Student: The target is the lipase chaperone of Pseudomonas oleovorans: MHVASVAAFNDTVQRLLDEQRRERDWQQHYQAYRNELASLQGRGLSEADGEQLQRQLRERLFSSEDRHRVETYDAIAAKQPEPLDL

The starting design is a 72-residue minibinder: SDEFDEQIRQTSRSELRRIARMAARYIERRREDARLAREAGNAGARAEAARQADLDRQVIKMYRAIKRYLSQ

Backbone model:
Amino acid sequence: MHVASVAAFNDTVQRLLDEQRRERDWQQHYQAYRNELASLQGRGLSEADGEQLQRQLRERLFSSEDRHRVETYDAIAAKQPEPLDL
Amino acid sequence: SDEFDEQIRQTSRSELRRIARMAARYIERRREDARLAREAGNAGARAEAARQADLDRQVIKMYRAIKRYLSQ
């Protein structure tokens, strides 16, 4: 019998609960970030100013370890066409 | 696996189903994130991936052990 069997199960369940909370927090922050990006794009900023504000926004809303995930989702969003009849 | 079996036997079937649903959602999200990262070409931080890989392994092992127990 493995001495740590009860601790392993409980540890894994607790880690799952923590990740569920982290995922909810991340989704909320990513939605807020995308909403703010849409607002910035509507303001007529130069490309340089827009890019700087976007970078500052990512730094404010996300830890460094989460920023790689933001980059992934932004890259996917940039590849998808807008839902427009053209 | 044997490392989860004792606690699984001591946990109610309804609680085990709840844990299994949570584990299944985690596994699916991790698979989707990996797919999106490959599609985007994003290399990501290795330390972050290594930390999540351990949890991924433990959750998959636990999920399989729960499903095996419930199928008996």

How does it sit?

Tutor: All structures and binding outcomes here are computed estimates, and none has been measured. The binder has three helices. Its Phe4, Gln7, Ile8, Ile19 and Met62 surround target Phe9, while its Met22, Tyr26 and Val59 cover target Leu16. Binder Arg29 and Asp33 form salt bridges with target Glu23 and Arg69. Further along, binder Leu36, Ala40 and Asn42 meet the target helix running from His68 to Ile76.

Student: The first mutant has E3P and L55F. Binder Glu3 grazes target Ser5 and Ala8, and binder Leu55 lies against target Arg15 and Glu19. How do you rate the pair?

Tutor: Beneficial, the prediction says. Phe55 meets target Thr12, Arg15 and Leu16, while Pro3 stays peripheral. Binder Ile66 gains contact with target Phe9, and binder Asp54 loses its bridge to target Arg15. The ring may bury more surface, though neither substitution is isolated. This mutant becomes the template, the best design so far, on which substitutions are made.

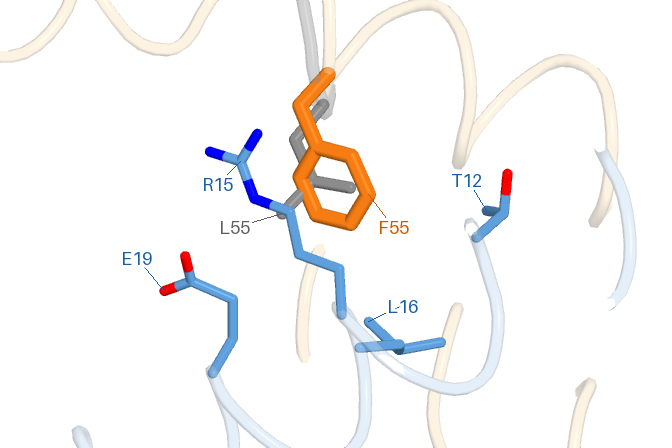
L55F, with the old side chain gray, the new one orange, and target Thr12, Arg15, Leu16 and Glu19 blue. Only one of the repeated predictions is pictured each time, with dashes for its possible hydrogen bonds; the description keeps to bonds found in a majority of the models.

Student: Do F4Y and D33Q improve binding? Binder Phe4 touches target Ala8 and Phe9, and Asp33 bonds to target Arg69 and Tyr73.

Tutor: No, predicted binding is worse. Tyr4 adds a hydrogen bond to target Thr12, but Gln33 loses both the salt bridge and the hydrogen bond. Removing the charge opposite target Arg69 is the likely cost.

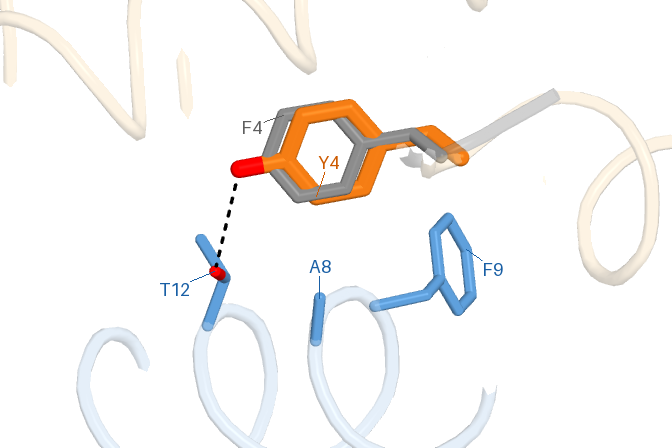
F4Y beside target Ala8, Phe9 and Thr12.

Student: F4K replaces that same ring, and L16F changes a binder leucine that grazes target Phe9. True or false: they weaken binding.

Tutor: False; modelled binding barely shifts, so the template stays. Lys4 has no stable contact, and binder Gln7 and Ile8 leave target Phe9, but the new Phe16 rests against it. Gain and loss may cancel.

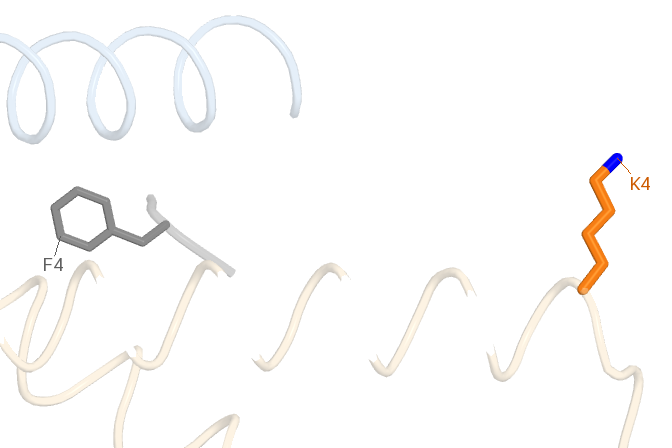
F4K, with the old binder overlaid on the new pose and no target residue near enough to draw.

Student: With F4K and L36V, does the binder attach better? Its Leu36 lies against target Tyr73 and Ile76.

Tutor: No, it is predicted to attach far less well. Lys4 again finds no partner, Val36 trades target Tyr73 for Thr72, and binder Glu39 and Ala40 lose their packing. Both ends of the interface probably loosen at once.

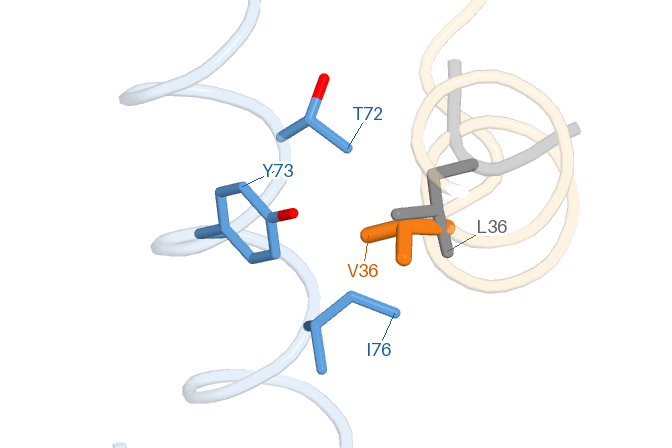
L36V beside target Thr72, Tyr73 and Ile76.

Student: Does the Q7L, L36M mutant lose or gain affinity? Besides that leucine, it replaces a glutamine touching target Phe9.

Tutor: It loses predicted affinity. Met36 keeps the leucine's partners, and Leu7 reaches target Met1, Val6 and Phe9. However, binder Ile8 and Ile19 lose target Phe9, and binder Phe4 loses target Ala8, so the new contacts may displace better ones.

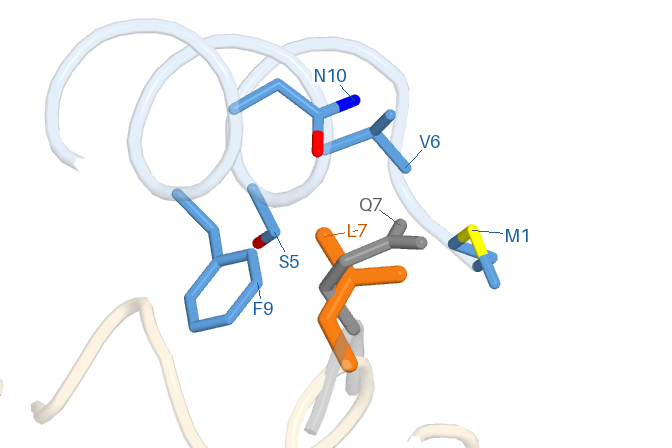
Q7L beside target Met1, Val6 and Phe9.

Student: A colleague expects poorer binding from D33E with F55W. Asp33 pairs with target Arg69, and Phe55 covers target Thr12, Arg15 and Leu16. Do you agree?

Tutor: Yes, computed binding falls. Trp55 gains no new partner. Glu33 keeps the aspartate's bonds but comes near target Glu23, which may repel it. Binder Gln52 also loses its hydrogen bond to target Glu19. Either substitution could be responsible.

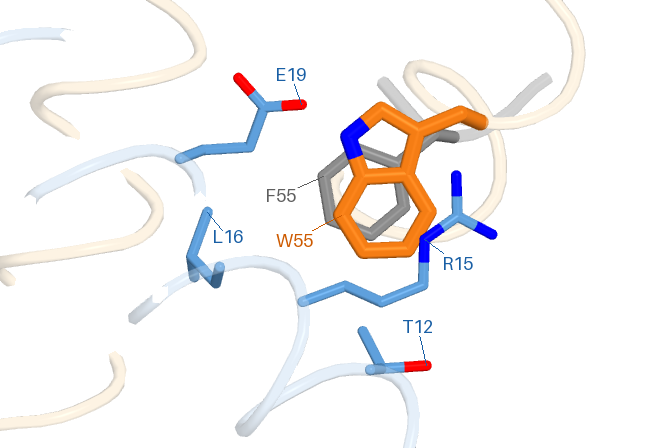
F55W beside target Thr12, Arg15, Leu16 and Glu19.

Student: Rate L16Y with M62Q. Binder Leu16 only brushes target Phe9, whereas Met62 nestles against target Phe9, Thr12 and Val13.

Tutor: Harmful, by the prediction. Tyr16 reaches target Phe9, but Gln62 makes only glancing contact, and binder Phe4 and Gln7 lose their packing. A polar amide probably suits this hydrophobic patch poorly.

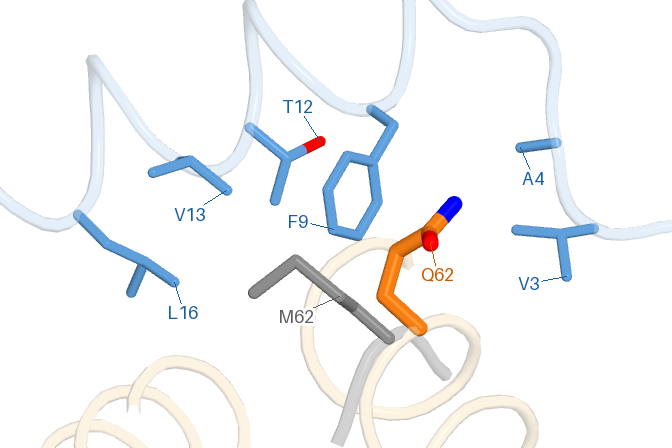
M62Q beside target Ala4, Phe9, Thr12 and Val13.

Student: Do F4Y and I8V make it bind better? Both old residues touch target Phe9.

Tutor: No, predicted binding stays about the same, and the template is kept. Both new residues still touch target Phe9. Tyr4 again bonds to target Thr12, with no evident net benefit.

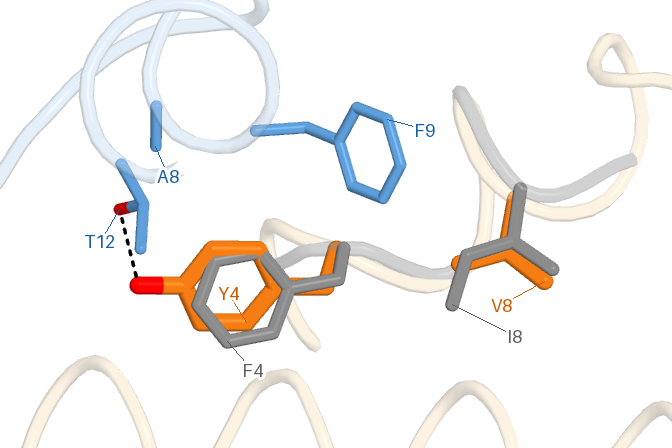
F4Y and I8V beside target Ala8, Phe9 and Thr12.

Student: True or false: R29E with A37G weakens binding. Arg29 pairs with target Glu23, and Ala37 skims target Thr72.

Tutor: True, it is modelled as weaker. Glu29 puts a negative charge beside target Glu23, probably turning attraction into repulsion. Gly37 still skims target Thr72, but may destabilize its own helix.

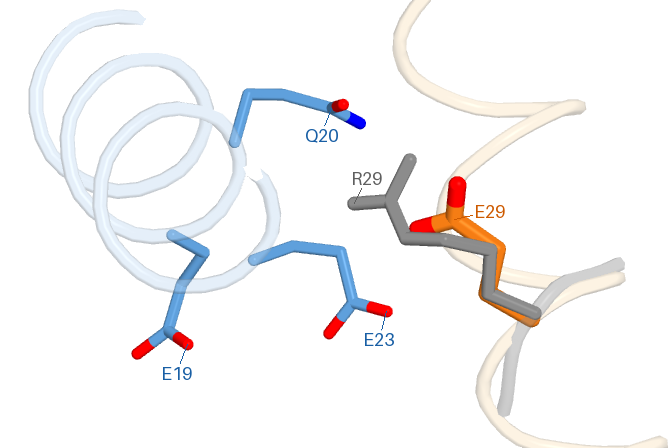
R29E beside target Glu19, Gln20 and Glu23.

Student: After F4L and E48Q, does it attach better? Phe4 touches target Ala8 and Phe9, and Glu48 lies against the target's like-charged Glu65.

Tutor: No, it is expected to attach about as before, so neither is kept. Leu4 holds only target Phe9, and Gln48 touches target Glu65 without the charge conflict. The effects may be small or may offset each other.

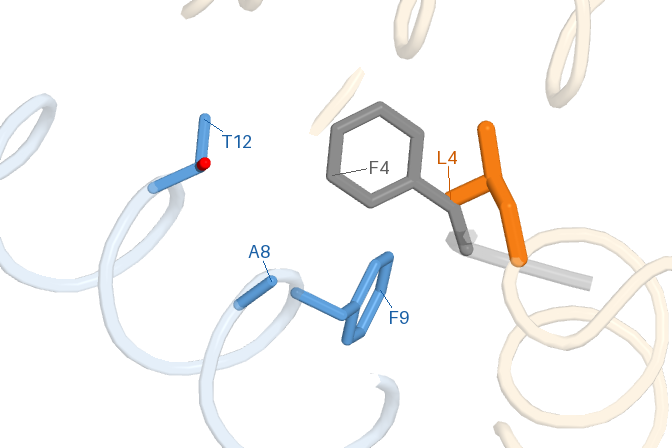
F4L beside target Ala8, Phe9 and Thr12.

Student: Is affinity lost or gained with L16R and A37L? The old residues only brush target Phe9 and Thr72, respectively.

Tutor: A large loss is predicted. Arg16 has no stable partner, Leu37 still hardly reaches the target, and binder Asp33 and Gln52 lose their bonds to target Arg69 and Glu19. Added charge or bulk may shift the binder, but the local contacts don't explain so large a drop.

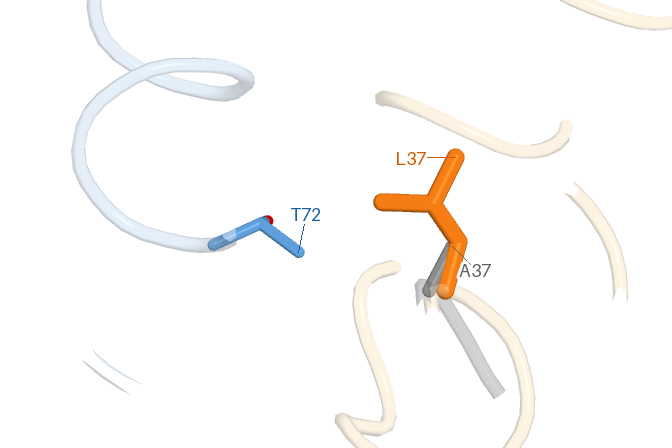
A37L beside target Thr72.

Student: My colleague thinks L36I with M62F binds more poorly. Leu36 touches target Tyr73 and Ile76, and Met62 touches target Phe9, Thr12 and Val13. Does that opinion hold?

Tutor: Yes, the prediction agrees. Phe62 adds target Leu16, but neighbouring binder Phe55 and Ile66 lose contacts, perhaps through crowding. Ile36, like valine, trades target Tyr73 for Thr72. Both could contribute.

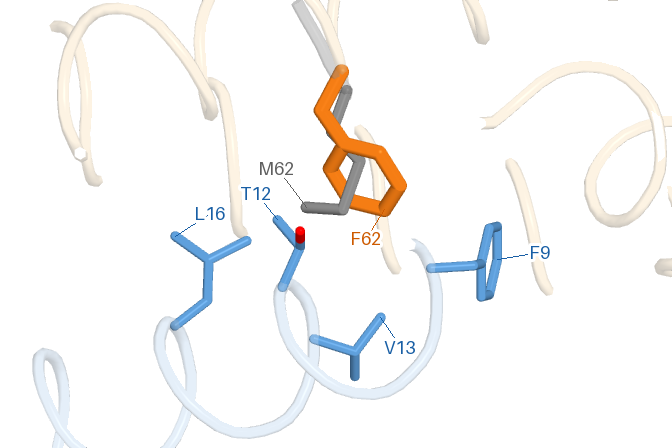
M62F beside target Phe9, Thr12, Val13 and Leu16.

Student: Rate N42D with E48M. Asn42, in a binder loop, hydrogen-bonds to target Thr72 and the backbone of target His68, while Glu48 touches target Glu65.

Tutor: Most likely harmful to modelled binding. Neither new residue keeps a stable contact. Asparagine's amide can donate a hydrogen bond to a backbone carbonyl and aspartate's carboxylate cannot, which may release the loop.

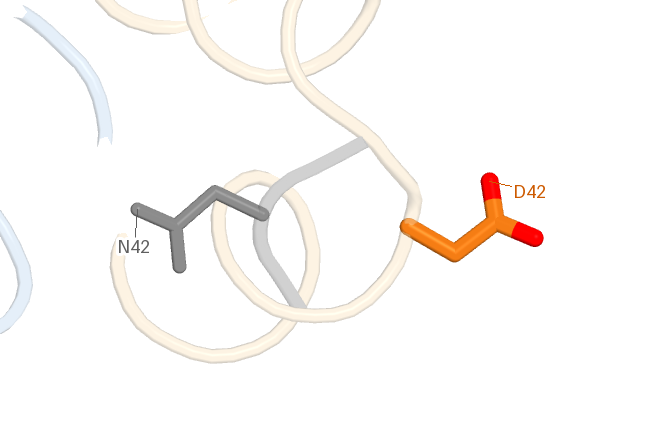
N42D, with the old binder overlaid on the new pose and no target residue near enough to draw.

Student: Do A40V and A45F improve binding? These alanines touch target Thr72 and His68, respectively.

Tutor: Yes, predicted binding goes up, and this mutant becomes the template. Val40 meets target Thr72, Ala75 and Ile76, while Phe45 spreads over target His68, Arg69 and Thr72. The larger side chains probably fill space the alanines leave open, though their separate shares are unknown.

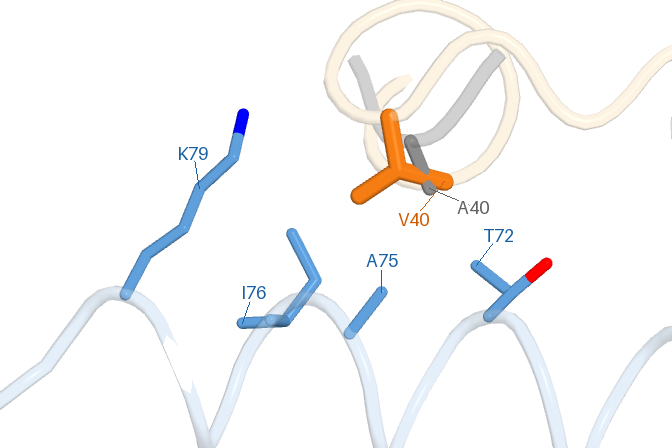
A40V beside target Thr72, Ala75, Ile76 and Lys79.

Student: True or false: F4Y with L36I weakens this template. Phe4 still touches target Ala8 and Phe9, and Leu36 target Tyr73 and Ile76.

Tutor: True, it is predicted to be much weaker. Tyr4 bonds to target Thr12, and Ile36 again loses target Tyr73. Since F4Y is tolerated alongside I8V, suspicion falls on isoleucine, which branches close to the backbone. The contacts leave the size of the loss unexplained.

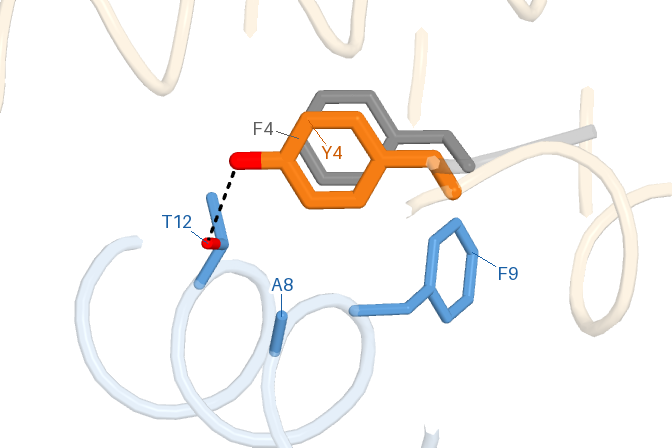
F4Y near target Ala8, Phe9 and Thr12.

Student: Does it attach better after M22L and E48D? Met22 lies on target Leu16, Leu17 and Gln20, and Glu48 now just grazes target Glu65 and His68.

Tutor: No, computed binding is about as before, and the template stands. Leu22 loses target Leu16, while Asp48 and the backbone of binder Gly44 hydrogen-bond to target His68. Added polar bonds may balance the lost packing.

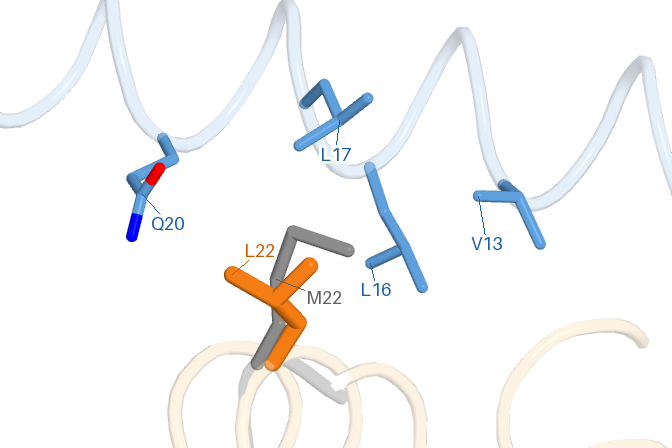
M22L beside target Val13, Leu16, Leu17 and Gln20.

Student: Does M22L with N42D lose or gain affinity? That replaces the same methionine and the asparagine bonded to target His68 and Thr72.

Tutor: It loses predicted affinity. Here Leu22 keeps the methionine's partners. Asp42 still bonds to target Thr72, but loses the backbone bond and sits near the target's negative Glu71. Both mutants carrying N42D fare worse, making it the likelier cause.

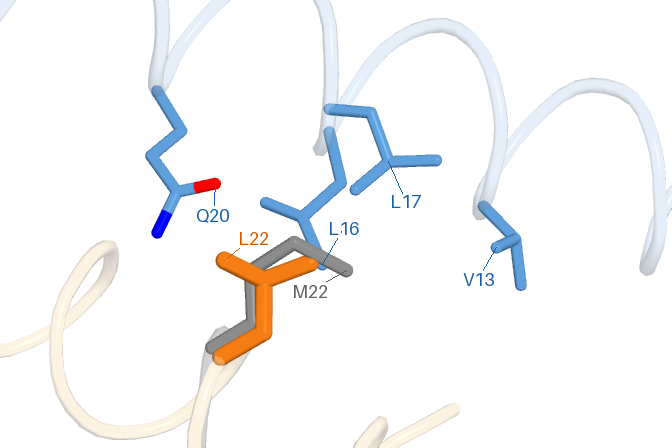
M22L near target Val13, Leu16, Leu17 and Gln20.

Student: Which design comes out best overall?

Tutor: The one carrying E3P, A40V, A45F and L55F, with a confidently modelled interface and better predicted binding than the start: SDPFDEQIRQTSRSELRRIARMAARYIERRREDARLAREVGNAGFRAEAARQADFDRQVIKMYRAIKRYLSQ

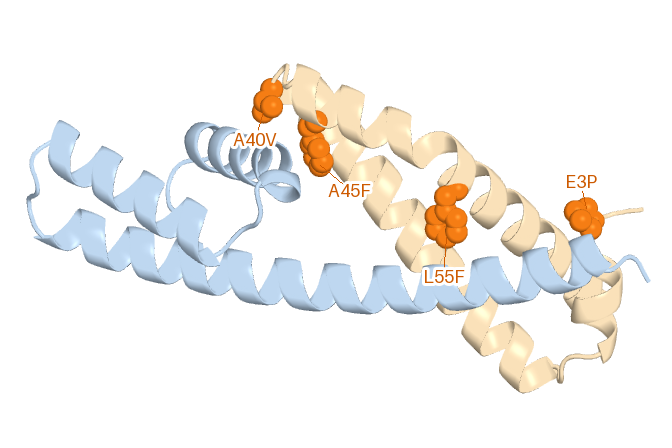
The final complex, with the target pale blue, the binder pale orange and the side chains that differ from the start as orange spheres.

Student: What does this target want from a binder?

Tutor: The predictions favor hydrophobic cover for target Phe9, Val13 and Leu16, supplied by binder positions 4, 8, 19, 22, 26, 59 and 62, with methionine at 62 and phenylalanine nearby at 55. Positions 4, 8, 22 and 48 appear to allow some variation. In the middle, they favor binder Arg29 and Asp33 opposite target Glu23 and Arg69. Along the target helix from His68 to Ile76, they favor leucine at binder position 36, valine at 40 together with phenylalanine at 45, and asparagine as a hydrogen-bond donor at 42.

The substitutions come in pairs, so individual blame is inferred. Still, the predictions argue against negative charge at binder positions 29 and 42, glutamine at 33 or 62, valine or isoleucine at 36, and arginine at 16 combined with leucine at 37.